Target, a DUF559 domain-containing protein from Gammaproteobacteria: MTKIYNQKRTKSLRSQLRANMTDPERRLWRYLRKNQLGVKVRRQFGIGRYIVDFYCPAKRLVIEVDGDSHYTEEGMAYDQVRDQYMASLGICVMRFTNQQVMQEMEGVVDVIAAELKK

Starting binder, a nanobody: QVQLQESGGGLVQPGGSLRLSCAASGFTFSLYNMGWFRQAPGKEREFVAASDSVRGRTNYADSVKGRFTISTDNAKNTVYLQMNSLNSGDTAVYYCAAGGTNFLVINRPENYNYWGQGTQVTVSS

The site spans target helices and strands. The binder's CDR1 loop meets a largely nonpolar patch around target Phe96 and Val111, CDR2 faces target Tyr71 and Asp79, and CDR3 lies along the target strand bearing Val93. Numbering is sequential along each chain, without an antibody scheme.

All structures and outcomes here reflect how a computer model sees the interface, and none comes from an experiment. Each trial is compared with the baseline, the best design up to that point.

## Trial 1

Is the Y32I variant predicted to bind more strongly? No, more weakly, so the baseline stays. The binder's Tyr32 rests against target Val111, whereas the isoleucine variant cannot be placed reliably. A branched side chain may be a poor substitute for the broad ring.

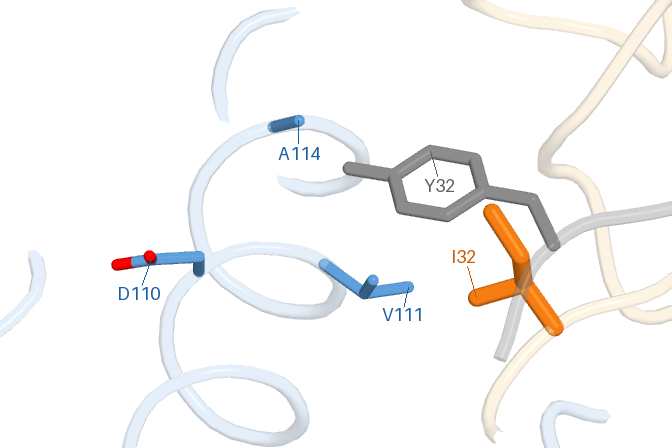
Y32I near target Asp110, Val111 and Ala114, with the old side chain gray, the new one orange and target residues blue. Dashes in these pictures mark polar contacts in a single prediction; the text follows the consensus of the predictions, so the two can differ.

## Trial 2

Would G100A+T101V+V105M be expected to raise or lower binding? Raise it, most likely, and this becomes the baseline. Binder position 100 only grazes the target before and after. Val101 and Met105 both settle against target Cys92, where their predecessors had little or no hold on the target. The binder's Glu110 backbone also gains a hydrogen bond to target Lys118. Nonpolar cover for the cysteine plausibly helps, though no single replacement can be credited.

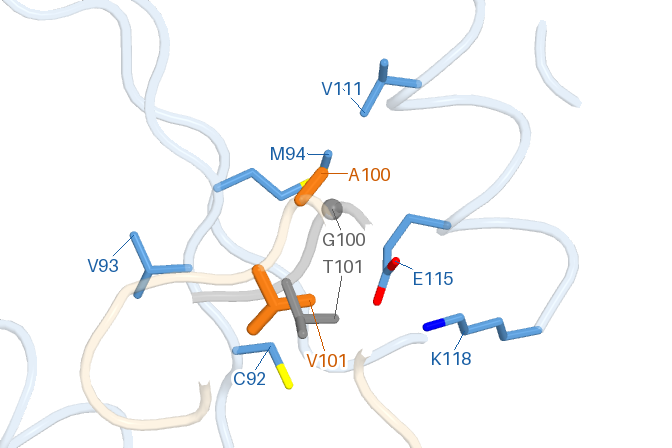
T101V and G100A near target Cys92, Val93, Met94 and Glu115.

## Trial 3

In short, what is the expected effect of L31F+Y32G+Y112V? Diminished binding, so the baseline holds. The binder's Leu31 normally nestles among target Phe96, Gln100, Gly107, Val108 and Val111, while its Tyr112 just brushes target Lys118. The variant has no trustworthy pose. Enlarging Leu31 while removing the neighboring ring may upset CDR1's fit.

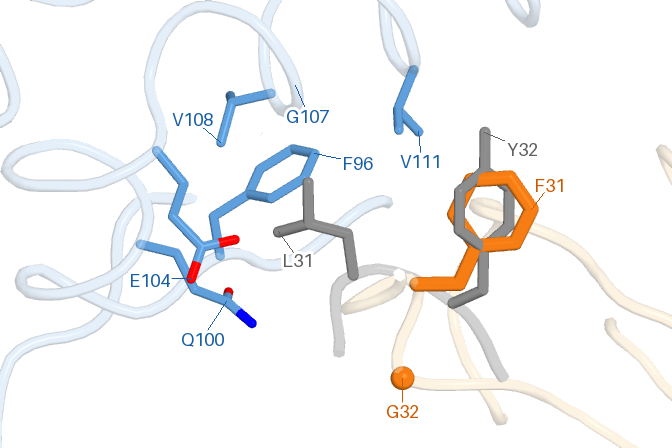
L31F and Y32G, overlaid on the earlier design's pose, near target Phe96, Gln100 and Val111.

## Trial 4

Is N111G+Y112H+N113V predicted to help or harm binding? Neither, really, and it is not kept. Binder positions 111 and 112 skim target Lys118 before and after. Val113 keeps the asparagine's contact with that lysine and adds target Glu115. These charged, flexible side chains may offer valine little reward.

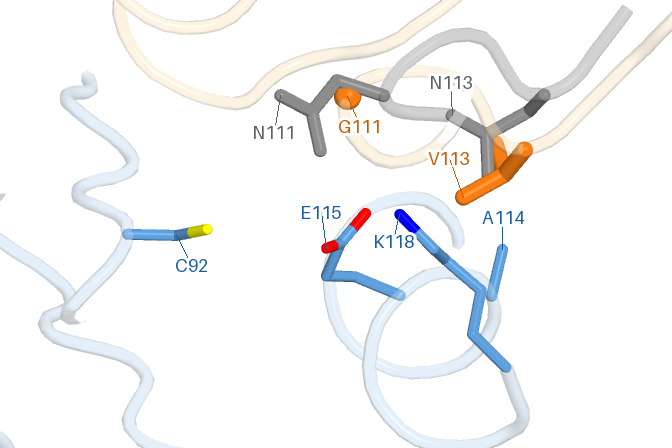
N113V and N111G near target Cys92, Glu115 and Lys118.

## Trial 5

Does L31V+L104A make a stronger binder in the model? No, it binds about as well, so the baseline stays. The binder's smaller Val31 retains only target Gln100 and Val111, and Ala104 keeps target Asp83 but loses Gln84. New contacts may compensate: binder Thr28 meets target Gly107, binder Ser30 hydrogen-bonds to target Glu104, and binder Val54 reaches target Arg95.

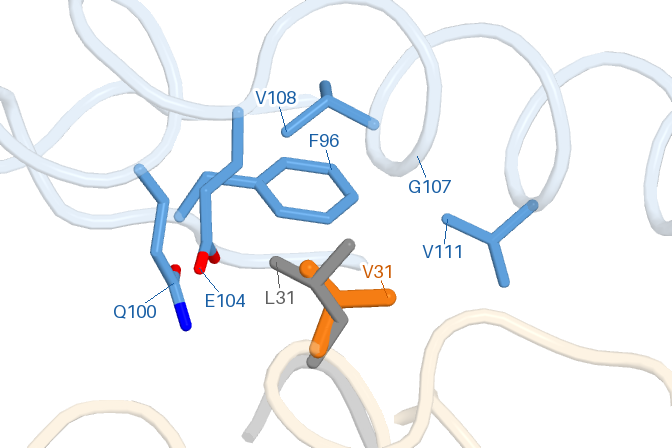
L31V near target Phe96, Gln100, Val108 and Val111.

## Trial 6

Should Y32R+A100L raise or lower predicted binding? Lower it sharply, so it is dropped. In the baseline, the binder's Tyr32 and Ala100 both border target Val111, the alanine only lightly. The variant's position is uncertain. A charge beside that nonpolar residue could be costly, as could extra bulk at position 100.

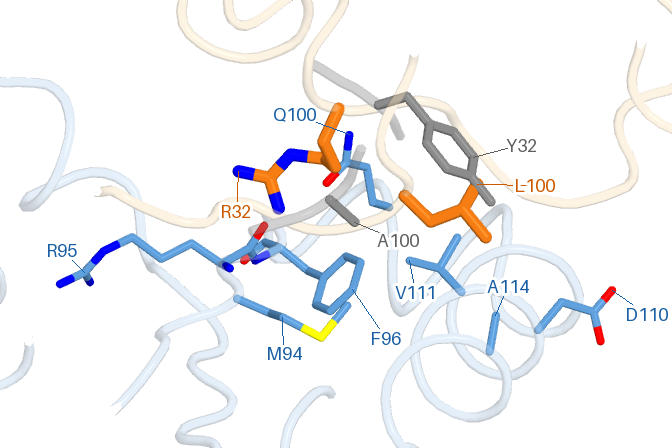
Y32R and A100L, overlaid on the earlier design's pose, near target Met94, Phe96 and Val111.

## Trial 7

What is S30G+L31I+N111D expected to do to binding? Diminish it greatly, leaving the baseline in place. The binder's Ser30 and Asn111 make only glancing contacts, while Leu31 is well embedded beside target Phe96. No dependable pose emerges for the variant. Isoleucine's shape may fit poorly, but valine was tolerated in trial 5, so branching alone is no explanation.

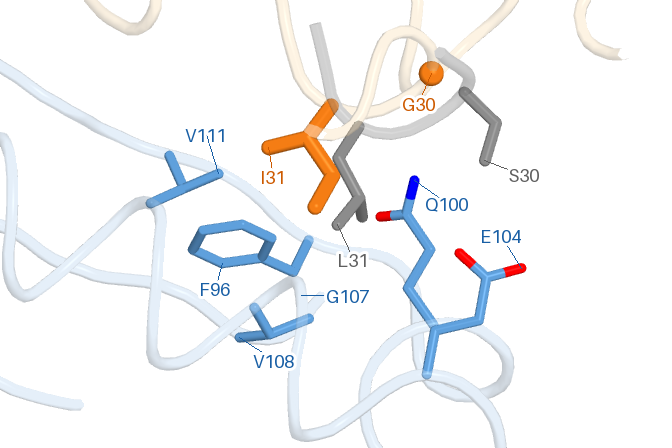
L31I and S30G near target Phe96, Gln100, Glu104 and Val111.

## Trial 8

Plainly put, does Y112V help or harm predicted binding? It helps, and becomes the baseline. Valine, like tyrosine, scarcely reaches target Lys118. Elsewhere, the binder's Asn102 now lies against target Asp83 and hydrogen-bonds to it, suggesting an indirect effect on CDR3. This result also points to the CDR1 replacements as the likelier trouble in trial 3.

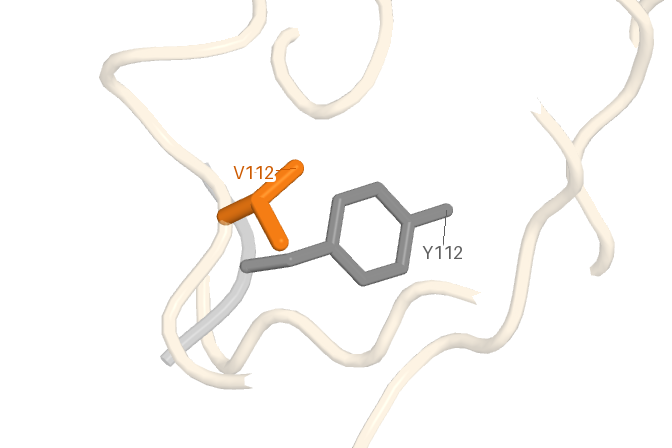
Y112V, with no target residue close enough to be drawn.

## Trial 9

Is the Y32P+V54I variant modelled as a stronger binder? No, a far weaker one, and it is set aside. The binder's Pro32 loses the ring's contact with target Val111, and position 54 trades target Thr97 for Tyr71. Binder Leu31 leaves target Phe96, Gln100 and Gly107, while binder Phe29 engages target Gln100 and Glu104. Proline's constrained backbone may be reshaping CDR1.

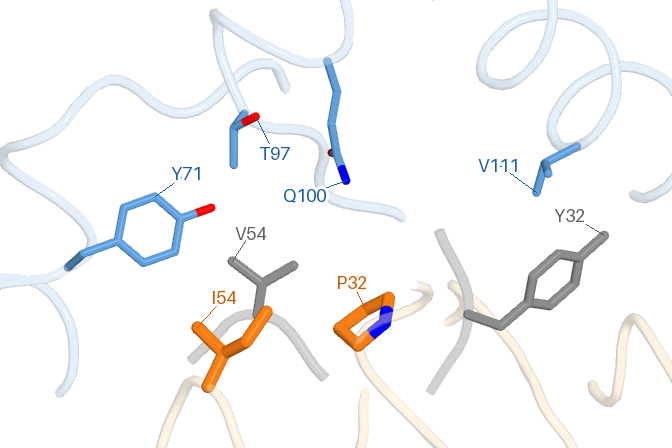
V54I and Y32P near target Tyr71, Thr97, Gln100 and Val111.

## Trial 10

Would L31F+R57S+V101G be expected to raise or lower binding? Lower it, most likely, so the baseline stands. The binder's Phe31 keeps all of leucine's partners and adds target Glu104. However, Ser57 gives up arginine's contact with target Met76, and Gly101 loses valine's hold on target Cys92 and Glu115. Binder Met105 also leaves that cysteine, and binder Asn102 loses its hydrogen bond to target Asp83. These losses may outweigh anything the ring offers.

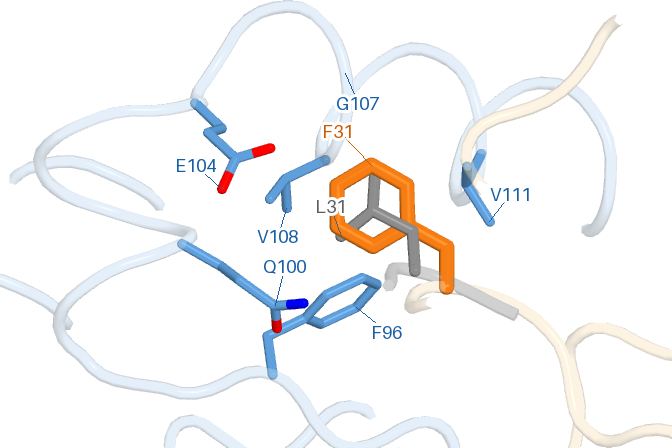
L31F near target Phe96, Gln100, Glu104 and Val111.

## Trial 11

Briefly, what effect is Y32F expected to have on binding? Essentially none, and the baseline keeps tyrosine. Phenylalanine leans on target Val111 just as tyrosine does, though binder Asn102 sits less closely against target Asp83. Since isoleucine fared worse, the ring seems to matter and its hydroxyl to be dispensable.

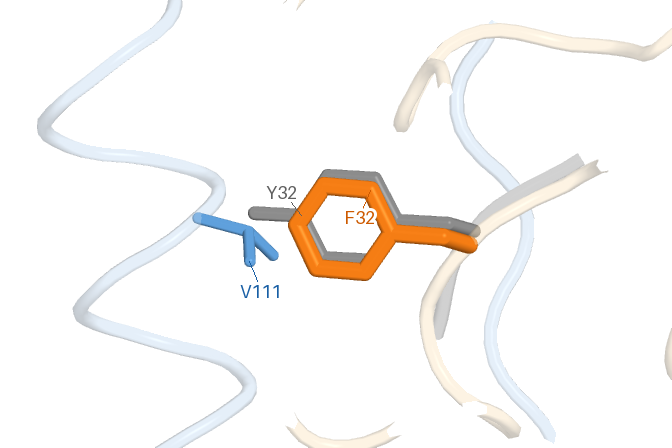
Y32F beside target Val111.

## Trial 12

Is D52E+R57M predicted to help or harm binding? It helps, and both replacements are carried forward. The binder's Asp52 had no lasting contact, but the longer Glu52 forms a salt bridge with target Arg95, despite nearing target Asp83. Met57 keeps target Met76, adds Gln80 and removes a positive charge close to Arg95. Binder Arg55 switches a salt bridge from target Asp66 to Asp83, while binder Asn102 exchanges its hydrogen bond to Asp83 for one to the target's Val93 backbone. Better charge matching around Arg95 is a plausible reason for the gain.

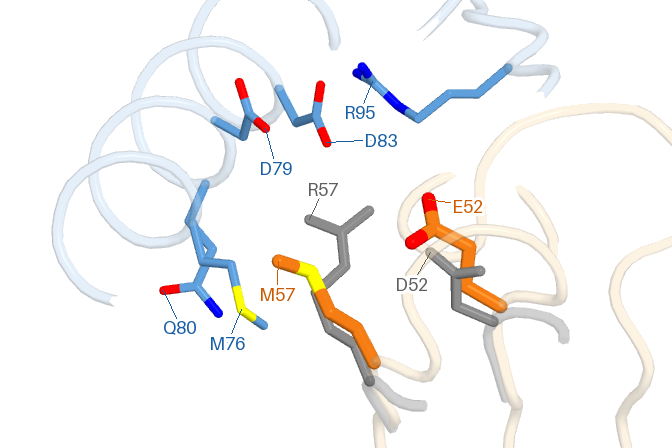
R57M and D52E near target Met76, Gln80, Asp83 and Arg95.

## Trial 13

Is L104I+I106L predicted to give a stronger binder? Yes, and it becomes the baseline. The binder's Ile104 adds target Gln80 to leucine's partners, Asp83 and Gln84, so it may fit this helix better. Binder position 106 stays out of contact. Binder Arg55 hydrogen-bonds to the target's His70 backbone, and binder Asn102 regains its bond to target Asp83. The gain comes even though binder Glu52 loses its salt bridge, along with its unfavorable closeness to Asp83.

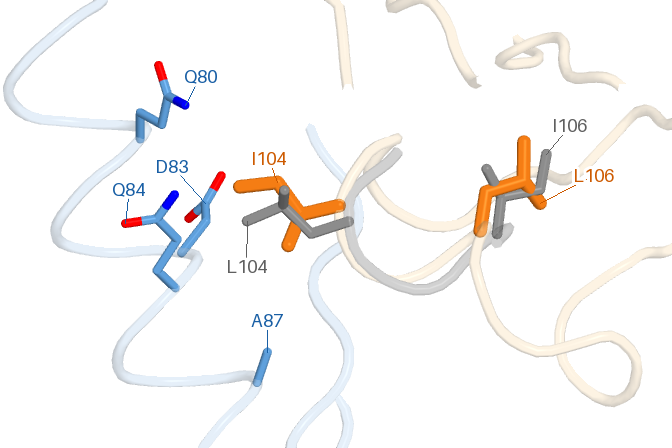
L104I and I106L near target Gln80, Asp83, Gln84 and Ala87.

## Trial 14

Should F103P raise or lower predicted binding? Raise it, most likely, so proline joins the baseline. Neither side chain makes lasting contact with the target. Nearby, binder Asn102 gains a hydrogen bond to the target's Val93 backbone and binder Met105 reaches target Gly90 and Ile91, although binder Ile104 leaves target Gln80. Proline may stiffen CDR3 in a shape that suits its neighbors.

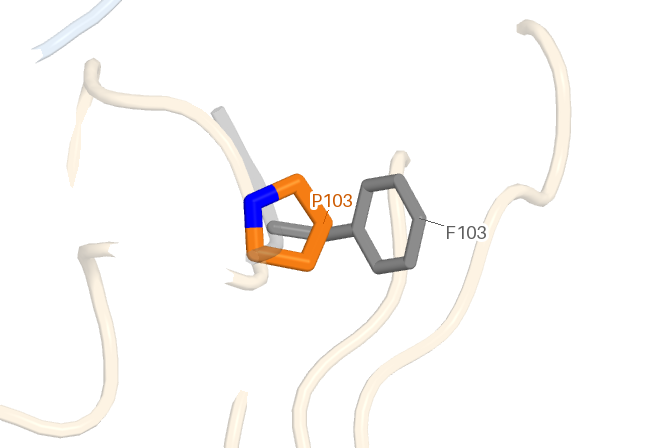
F103P, with no target residue near enough to be shown.

## Trial 15

What is the expected effect of V54A+A100G+I104L? Greatly diminished binding, so the baseline remains. The binder's Ala54 keeps only a trace of valine's contact with target Tyr71, and Gly100 loosens alanine's contact with target Glu115. Leu104 adds target Ala87, yet binder Leu31, Met57 and Asn102 lose their links to target Val111, Met76 and Asp83, respectively. Trimming two side chains may loosen all three loops, though the causes cannot be separated.

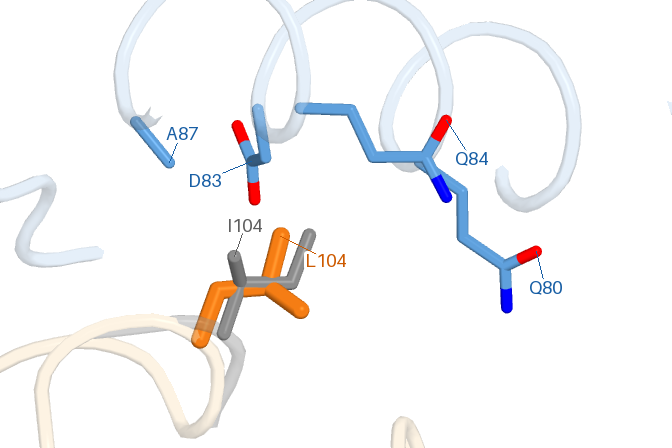
I104L near target Gln80, Asp83, Gln84 and Ala87.

## Trial 16

Does N102Y help or harm binding in the model? It harms it badly and is discarded. The binder's Asn102 uses its side chain to hydrogen-bond with target Asp83 and the Val93 backbone. Tyrosine keeps the backbone-to-backbone bond and lies against target Asp83, Val93 and Arg95, but makes neither side-chain bond. Added bulk apparently cannot replace a small, well-placed amide.

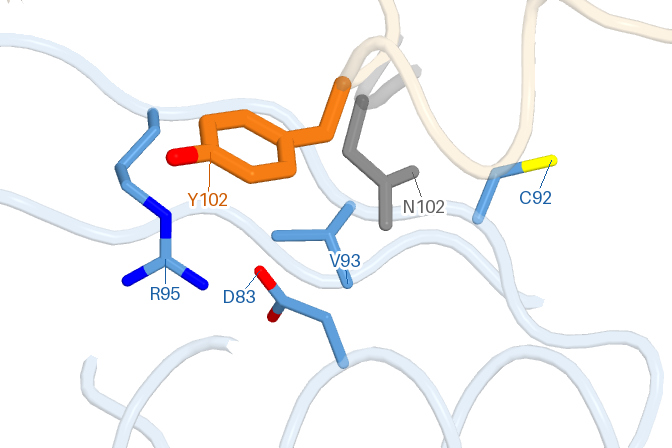
N102Y near target Asp83, Cys92, Val93 and Arg95.

## Trial 17

Is the E52D variant expected to bind more strongly? No, more weakly, so glutamate stays. The binder's Glu52 just reaches target Arg95, while the shorter aspartate has no lasting contact. Binder Arg55 regains a salt bridge with target Asp66, but binder Val54 leaves target Tyr71 and binder Asn102 loses its bond to target Asp83. With charge unchanged, length seems to matter, perhaps by steadying neighboring residues.

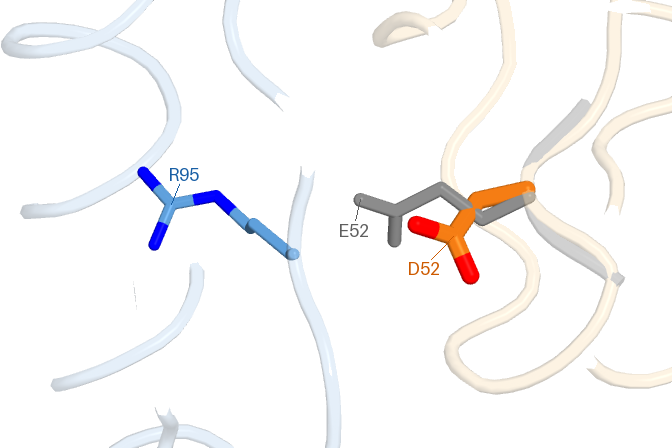
E52D beside target Arg95.

## What this target wants

The best design comes from trial 14 and carries D52E+R57M+G100A+T101V+F103P+L104I+V105M+I106L+Y112V. It is predicted to bind far better than the start, with a confidently modelled interface.

Final sequence: QVQLQESGGGLVQPGGSLRLSCAASGFTFSLYNMGWFRQAPGKEREFVAASESVRGMTNYADSVKGRFTISTDNAKNTVYLQMNSLNSGDTAVYYCAAGAVNPIMLNRPENVNYWGQGTQVTVSS

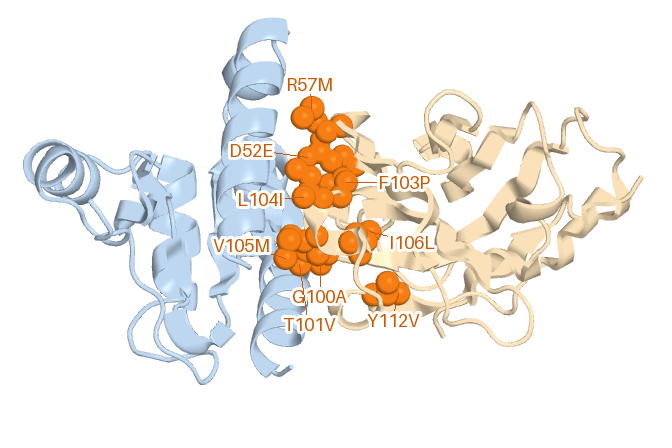
The final complex, with the target pale blue, the binder pale orange and side chains that differ from the start as orange spheres.

In CDR1, the predictions favor leucine at binder position 31 for the patch around target Phe96, and an aromatic ring at 32 against target Val111. In CDR2, they favor glutamate over aspartate at 52, valine at 54 beside target Tyr71, and methionine at 57 against target Met76 and Gln80. Binder Arg55, never replaced, supplies a salt bridge to target Asp79.

In CDR3, they favor Asn102 for its hydrogen bonds to target Asp83 and Val93. Around it go nonpolar binder residues: a small Ala100, Val101 and Met105 over target Cys92, and Ile104 against the helix bearing target Asp83, although these arrived in combinations. Binder Pro103 and Val112 each improve the prediction with little or no direct contact, probably by shaping the loop.

The predictions argue against removing the ring at binder position 32, putting tyrosine in place of Asn102, or shortening Glu52. Combinations that cut binder position 100 or 101 down to glycine also fare poorly.